# Shaping a nanobody against a bacterial tail assembly chaperone

The target, a tail assembly chaperone: MGFKLDQSGTYKWPVTVEVPIDNGKHDKHKFDGEFKRVTQSRIREMNELIQSGDLTDVDLAKEVLVGWEGIEDDQGNELKFSQSKLKQLLDVPMVATAIAKSFFDSIVGAKTKN

The starting nanobody: DVQLVESGGGLVHPGGSLRLSCAASGRTHIILAMGWFRQAPGKDREFVAAIRTDDGSTYYADSVQGRFTISRDNDKNSVYLQMNSLKPEDTAVYYCAALEFNTDSDDEEDYDYWGRGTQVTVSS

Backbone model:
């Protein structure tokens, strides 16, 4: 099976949210995000809009995050993905930034791991 | 922070045609789909058609498939609904709507921005 021109669909990628705690440290919270595949032309447009201040991390997350695994509600049950719950998640500090960073890490290519 | 303005409604005879327009303004680069819903008197508002901004995919309610065509002018952030072969049951207020989340486009609860609506009347 060769390379297919139509690259539609989704993929899963880890998202790490770093929450500040005492003594200048961070707690790391991880979940798996499901990202929409985007075209190279849209990626270029995103970068241009980010540079001009016309696209925020929240805007980016709304566009590219289409699912998740590993987020819990206050009773420890799995929080199912929905637009309503995504709106709530994006209001939590650091989350939109973490999603945006993880998304760009996924499309720029991973650093060489040792 | 997105505003939608519909135009093109009116009175038309059965079998006729009408073209609706919707212009978006404000923070239009966050719009991921635009579409049309309609509401006849005494009935629930229903999905008509939508178009996605990322890949141009179009979606139609079964009742309008083959008769209506949704299209988008990328340069003007406008969508159009070409309505052909109009029937009396197409009589309704037509609303333009836009959504900013990457989700299904046929559920009205997912749309964040709404126009005021334009009346379409199909009558002999």
């Amino acid at each position: 099976m060769g390379f297919k021109l139509d690259q539609s669909g989704t993929y899963k990628w880890p998202v790490t949210v770093e929450v500040p705690i005492d003594n200048g440290k961070h707690d790391k919270h991880k979940f798996d995000g499901e990202f929409k595949r985007v075209t190279q032309s849209r990626i270029r447009e995103m970068n241009e809009l980010i540079q001009s201040g016309d696209l925020t991390d929240v805007d980016l997350a709304k566009e590219v995050l289409v699912g998740w695994e590993g987020i819990e509600d206050d009773q420890g049950n799995e929080l199912k993905f929905s637009q309503s719950k995504l709106k709530q998640l994006l209001d939590v500090p650091m989350v939109a930034t973490a999603i945006a960073k993880s998304f760009f890490d996924s499309i720029v290519g991973a650093k060489t791991k040792n | 922070d997105v505003q939608l303005v519909e135009s093109g409604g009116g009175l038309v005879h059965p079998g006729g045609s009408l073209r609706l327009s919707c212009a978006a303004s404000g923070r239009t680069h966050i719009i991921l789909a635009m579409g049309w819903f309609r509401q006849a008197p005494g009935k629930d508002r229903e999905f008509v058609a939508a178009i996605r901004t990322d890949d141009g995919s179009t979606y139609y309610a079964d009742s309008v498939q083959g008769r209506f065509t949704i299209s988008r002018d990328n340069d003007k952030n406008s969508v159009y609904l070409q309505m052909n072969s109009l029937k009396p049951e197409d009589t309704a207020v037509y609303y333009c709507a836009a959504l900013e989340f990457n989700t299904d486009s046929d559920d009205e609860e997912d749309y964040d921005y709404w126009g005021r609506g334009t009346q379409v009347t199909v009558s002999s």

The site is mostly helical and rich in charge. The target's helices supply basic Arg42, Lys62 and Lys87, acidic Glu45, Asp59 and Glu63, polar Gln83, and nonpolar Leu49, Leu86 and Leu90. Its strands add Lys36 and Val66, and its loops add Asp54, Leu55 and Phe81.

The nanobody meets this surface with its binding loops, CDR1, CDR2 and CDR3. Residues are numbered sequentially along each chain, not by an antibody scheme. Each candidate makes one or more swaps in the best nanobody so far, the incumbent. All structures and outcomes here are computed predictions, and real binding may differ.

## 1. F101V

Problem: What happens when F101V puts a small, branched valine in CDR3?

Solution: Predicted binding is reduced. The binder's Phe101 rests against target Lys62, Gln83, Leu86 and Lys87, whereas the valine candidate has no reliable placement. Lysines have long hydrocarbon stems that suit a ring, and valine is probably too small to span them.

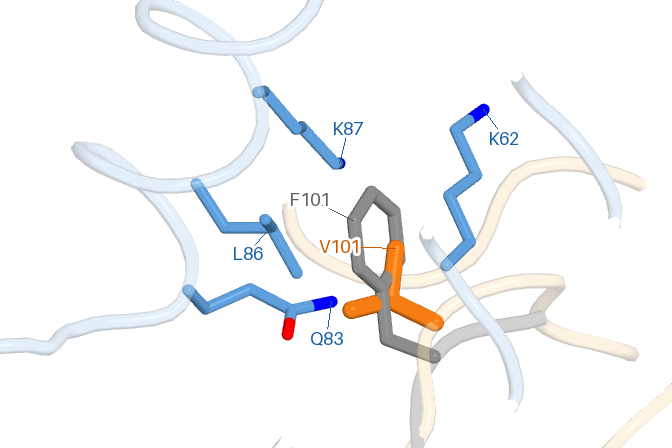
F101V, with the old side chain gray, the new one orange, and target Lys62, Gln83, Leu86 and Lys87 blue. Each close-up shows one of several predicted models, with close polar atoms joined by dashes; the description keeps to bonds found in a majority of the models.

## 2. I30L and F101L

Problem: How do leucines fare in CDR1 and CDR3, through I30L and F101L?

Solution: The modelled interaction gets weaker. In the incumbent, Ile30 touches target Asp59 and Phe101 covers the patch around target Leu86. With both replaced, the pose becomes uncertain. Losing the flat ring is a plausible cause, though the swaps cannot be separated.

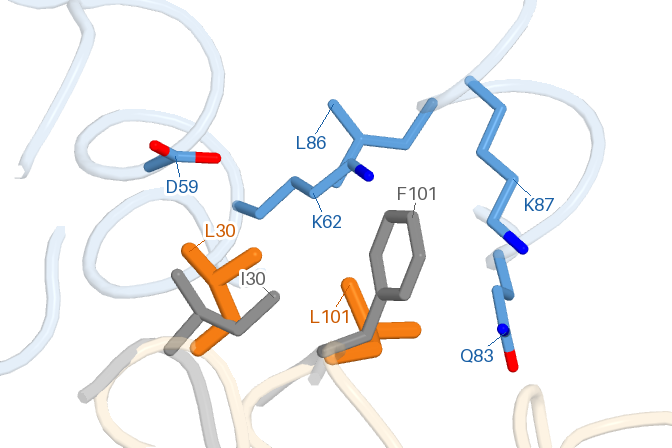
I30L and F101L beside target Asp59, Lys62, Gln83, Leu86 and Lys87.

## 3. L32D

Problem: What does L32D do by bringing an acid into CDR1?

Solution: It is expected to hurt. The binder's Leu32 lies against target Glu63, and with aspartate the model cannot settle on a complex. Two neighbouring negative charges probably repel.

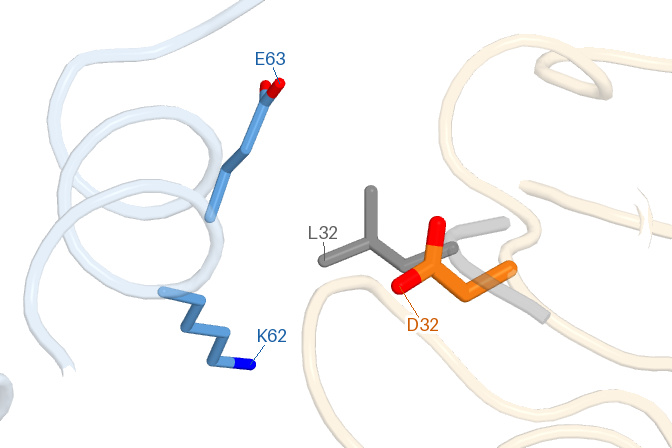
L32D near target Lys62 and Glu63.

## 4. R27N, I30Y and F101D

Problem: What comes of combining R27N and I30Y in CDR1 with F101D in CDR3?

Solution: This candidate is less likely to bind, by the model. The incumbent's Arg27 forms a salt bridge with target Asp59, Ile30 touches that same residue, and Phe101 lies between target Lys62 and Lys87. No dependable pose remains after the swaps, and none of them can be blamed alone.

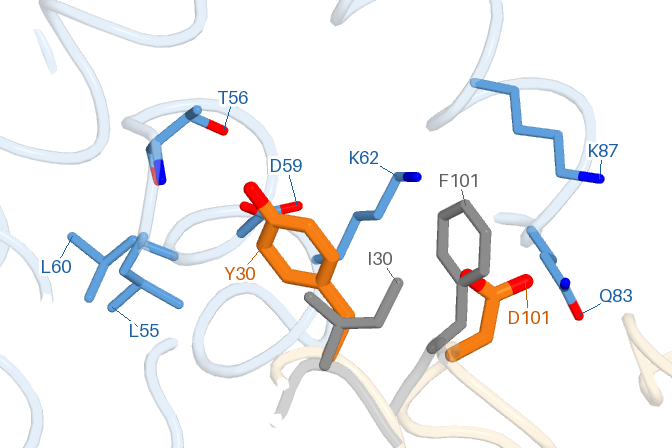
F101D and I30Y laid onto the incumbent's pose, near target Leu55, Asp59, Lys62, Gln83 and Lys87.

## 5. L32K and E100H

Problem: How does a shift toward positive charge play out, with L32K in CDR1 and E100H in CDR3?

Solution: Predicted binding drops. The binder gives up Leu32's contact with target Glu63 and Glu100's salt bridge to target Lys62, and its placement becomes unclear. Lysine could in principle pair with Glu63, but any such benefit fails to show in this combination.

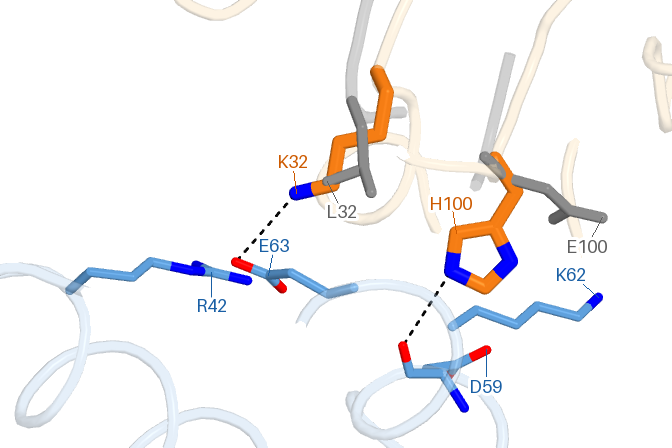
L32K and E100H with target Arg42, Asp59, Lys62 and Glu63.

## 6. R27S

Problem: What follows when R27S trades a long CDR1 arginine for serine?

Solution: Predicted binding is essentially unchanged, and the incumbent stays. Arg27's salt bridge to target Asp59 disappears, and serine makes no lasting contact. The bridge seems to contribute little, as is common when water competes for charged groups.

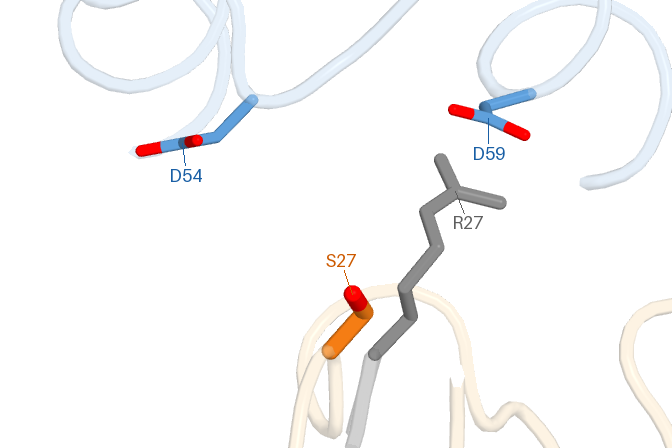
R27S near target Asp54 and Asp59.

## 7. E100D

Problem: Does it matter if E100D shortens a CDR3 acid by one carbon?

Solution: The modelled interaction gets stronger, making this the new incumbent. Glu100 both presses against target Lys62 and pairs with its charge, while Asp100 keeps just the salt bridge. The shorter chain may hold that pairing with less flexibility to give up.

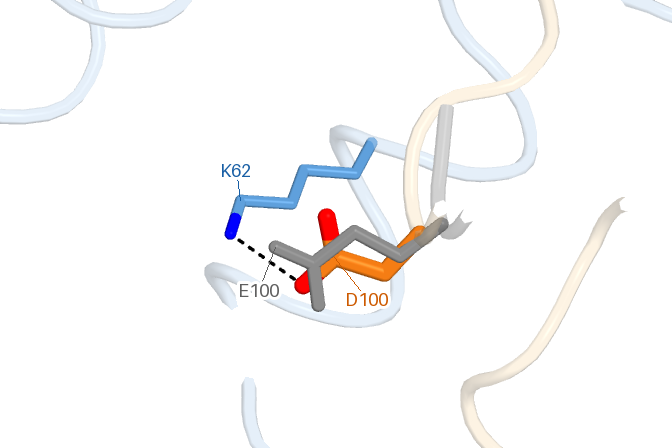
E100D beside target Lys62.

## 8. D54S

Problem: What is the effect of D54S, which removes a charge from CDR2?

Solution: The swap is expected to hurt. The binder's Asp54 forms a salt bridge with target Lys36, and serine finds no steady partner. This charge pair apparently matters more than the one at binder position 27.

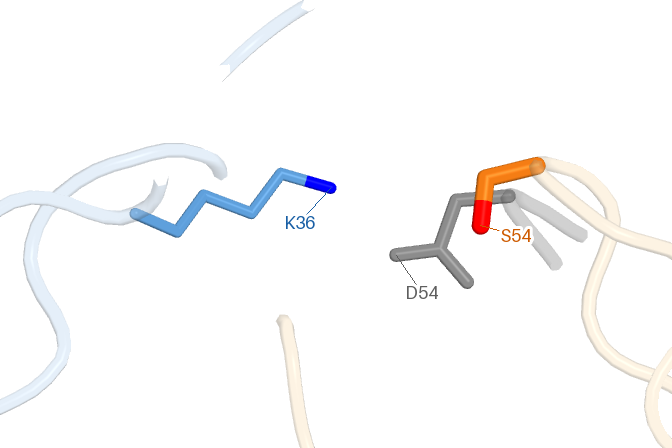
The binder's D54S beside target Lys36.

## 9. L32I

Problem: How does CDR1 respond when L32I exchanges leucine for its isomer?

Solution: Predicted binding is reduced. Both side chains sit against target Glu63, so the contacts do not explain the difference. Isoleucine branches closer to the backbone and might fit the loop less comfortably.

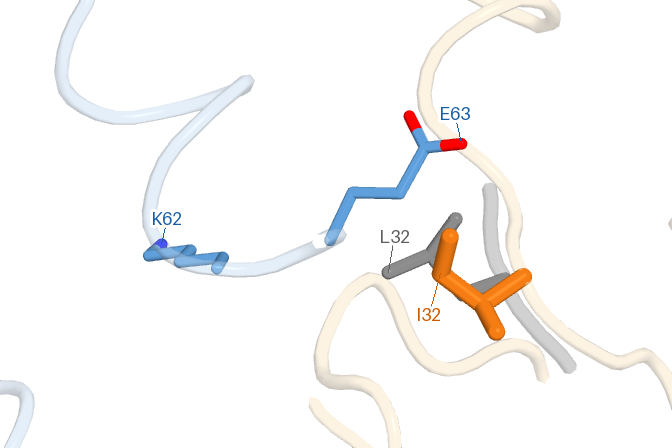
L32I with target Lys62 and Glu63.

## 10. H29L and N102Q

Problem: What do H29L in CDR1 and N102Q in CDR3 do together?

Solution: The modelled interaction gets much weaker. The incumbent's His29 touches target Leu49, while its Asn102 hydrogen-bonds to the backbone of target Lys62 and Glu63 and nestles against Glu63 and Val66. The candidate has no trustworthy pose. Glutamine's extra length could upset those bonds, but H29L may share the blame.

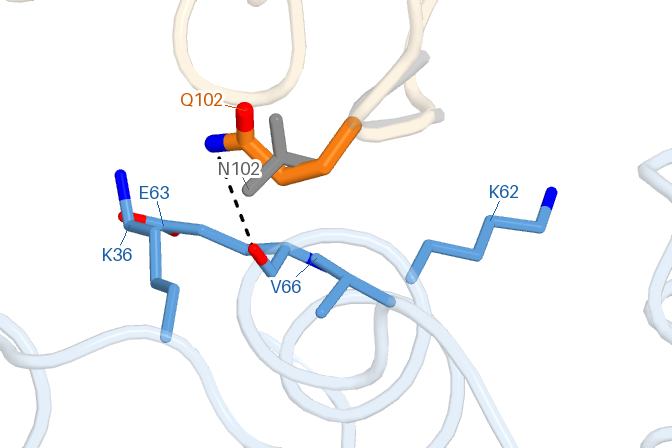
N102Q among target Lys36, Lys62, Glu63 and Val66.

## 11. H29Y

Problem: What if H29Y gives CDR1 a larger aromatic ring?

Solution: Predicted binding is improved, and Tyr29 joins the incumbent. Like histidine, it touches target Leu49. It also lies against target Asp54 and hydrogen-bonds to that residue's backbone, while its own backbone bonds to target Arg42. A longer ring with a polar tip seems well matched to this partly greasy, partly polar patch.

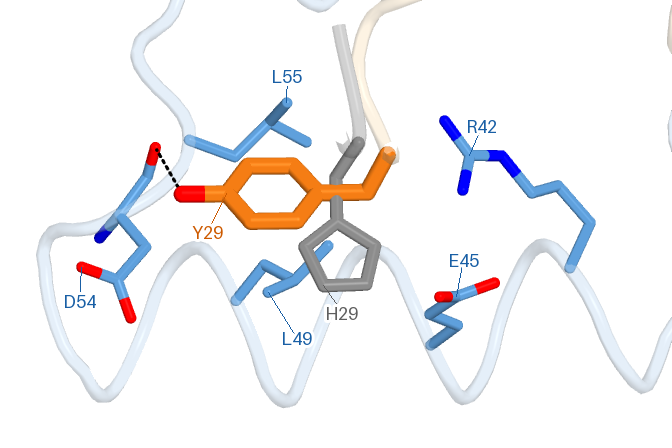
H29Y with target Arg42, Glu45, Leu49, Asp54 and Leu55.

## 12. L32D

Problem: With Tyr29 and Asp100 now in the binder, how does L32D fare?

Solution: By the model, binding becomes far less likely. Leu32's contact with target Glu63 again gives way to an uncertain pose. The gains elsewhere do not offset what is probably charge repulsion.

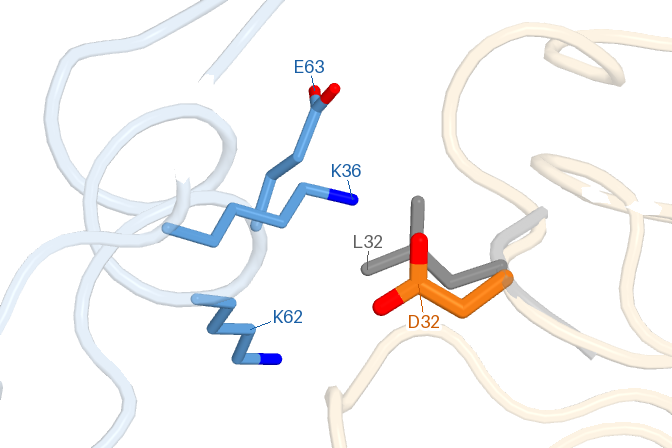
L32D near target Lys36, Lys62 and Glu63.

## 13. F101S

Problem: What does a small polar residue do in CDR3, through F101S?

Solution: Predicted binding falls sharply. Serine hydrogen-bonds to target Gln83 but loses the ring's packing across Lys62, Gln83, Leu86 and Lys87. The backbone of binder Asp110 also loses its bond to Gln83. A small polar contact appears to be a poor substitute for broad coverage.

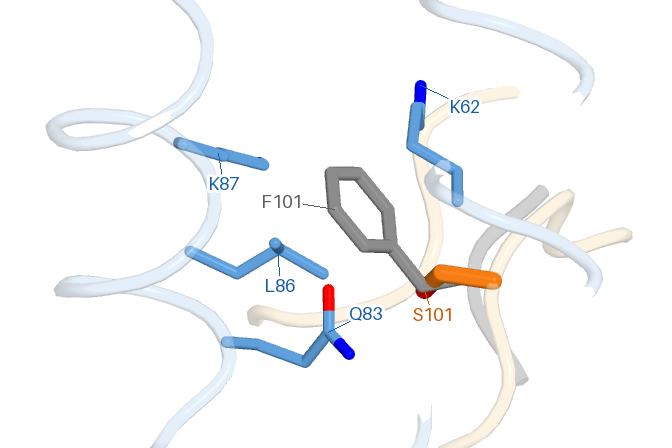
F101S facing target Lys62, Gln83, Leu86 and Lys87.

## 14. Y29R, N102D and D112G

Problem: What happens when Y29R in CDR1, plus N102D and D112G in CDR3, rearrange the charges?

Solution: The trio is expected to hurt badly, despite new salt bridges from Arg29 to target Glu45 and from Asp102 to target Lys36. Binder position 29 loses its hold on target Asp54, position 102 its bond to the target's Glu63 backbone, and position 112 its bridge to target Lys87. The binder's own Asp54 also parts from Lys36, suggesting that Asp102 merely takes over an existing partner. No single cause is isolated.

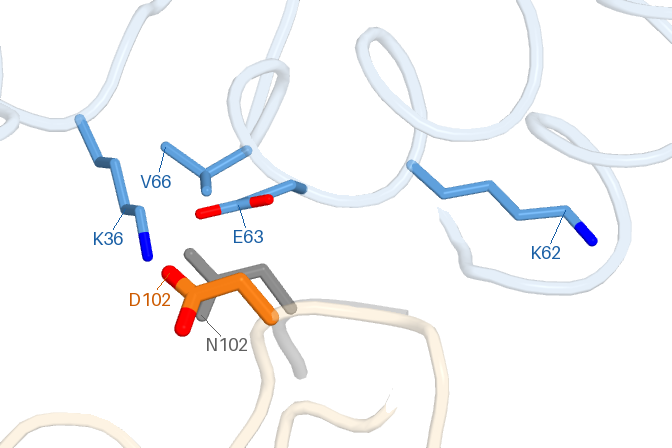
N102D among target Lys36, Lys62, Glu63 and Val66.

## 15. L32W and F101Y

Problem: How does the site take the added bulk of L32W in CDR1 and F101Y in CDR3?

Solution: The modelled interaction strengthens, and both swaps carry forward. Trp32 keeps leucine's contact with target Glu63 and also reaches Arg42, while Tyr101 covers the same target residues as phenylalanine. Elsewhere, binder Tyr29 gains target Leu55, and binder Asn102 slips off target Val66. Tryptophan's broad face often suits arginine, but either swap could be responsible.

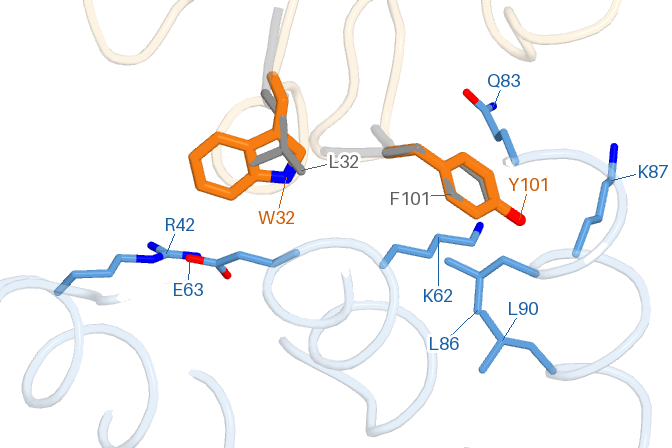
L32W and F101Y with target Arg42, Lys62, Glu63, Gln83, Leu86 and Lys87.

## 16. D100E

Problem: In this new setting, what does D100E do by restoring CDR3's glutamate?

Solution: Predicted binding is reduced. Glu100 keeps the salt bridge to target Lys62 and adds packing there, but it also comes close to negatively charged target Asp59. Aspartate may reach the lysine while staying clear of that repulsion.

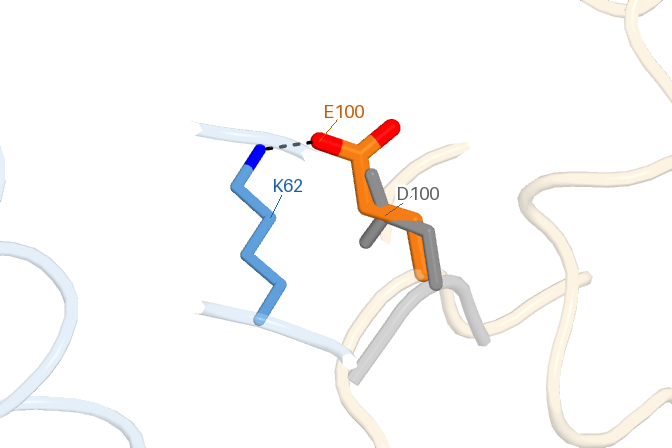
D100E beside target Lys62.

## 17. Y101D

Problem: What results when Y101D places an acid at this CDR3 position?

Solution: The candidate is much less likely to bind, by the model. Tyr101 spans target Lys62, Gln83, Leu86 and Lys87, whereas aspartate leaves no convincing complex. Despite its lysines, this patch seems to favor a broad ring over an opposite charge.

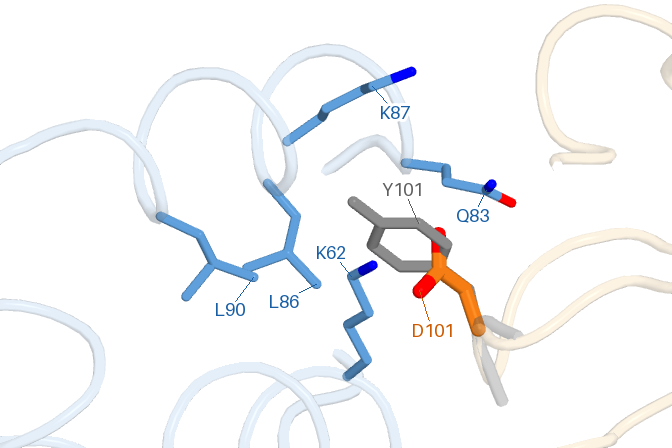
Y101D laid onto the incumbent's pose, with target Lys62, Gln83, Leu86, Lys87 and Leu90.

## 18. A33R, E108P and D112E

Problem: What is the combined effect of A33R in CDR1 with E108P and D112E in CDR3?

Solution: Together they are expected to help, and the candidate becomes the incumbent. The contacts do not explain why: binder positions 33 and 108 have no persistent target contact before or after, and Glu112 loses aspartate's bridge to target Lys87. Proline might steady CDR3, but that is conjecture.

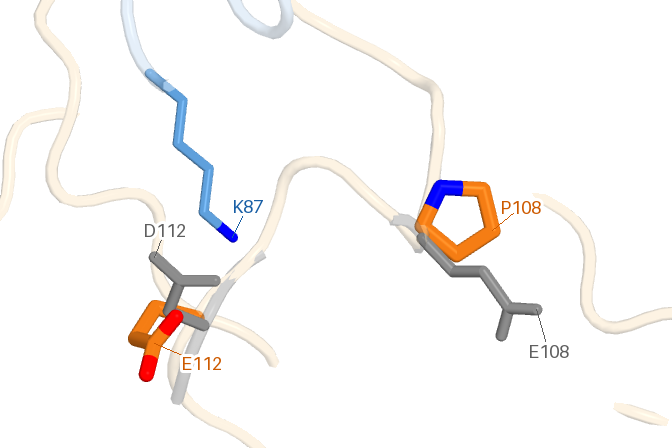
D112E and E108P, shown with target Lys87.

## The resulting design

The last incumbent is the best overall, with predicted binding far stronger than at the start and a confidently modelled interface. It carries H29Y, L32W, A33R, E100D, F101Y, E108P and D112E.

Its sequence: DVQLVESGGGLVHPGGSLRLSCAASGRTYIIWRMGWFRQAPGKDREFVAAIRTDDGSTYYADSVQGRFTISRDNDKNSVYLQMNSLKPEDTAVYYCAALDYNTDSDDPEDYEYWGRGTQVTVSS

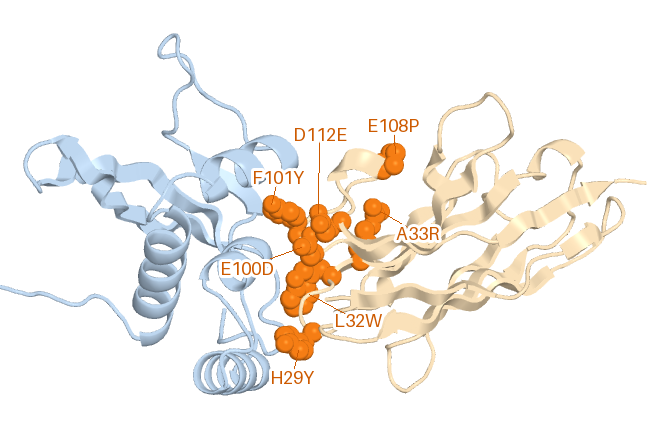
The final complex, with the target pale blue, the binder pale orange, and side chains that differ from the start as orange spheres.

## What this target wants

The predictions favor aromatic side chains laid across this charged surface. Binder position 101 calls for phenylalanine or tyrosine against target Lys62, Gln83, Leu86 and Lys87. Tyrosine at 29 suits target Leu49, Asp54 and Leu55. At 32, the model favors leucine against target Glu63, or tryptophan, tested only alongside Tyr101, which extends to target Arg42.

It also favors short acids at binder positions 100 and 54, paired with target Lys62 and Lys36 respectively. The binder's Asn102 looks worth keeping for its bonds to the target backbone, though it is never changed alone. The salt bridges from binder positions 27 and 112 appear more dispensable.

The predictions argue against small or acidic residues at binder position 101, aspartate or isoleucine at 32, the longer glutamate at 100, and removing the charge at 54.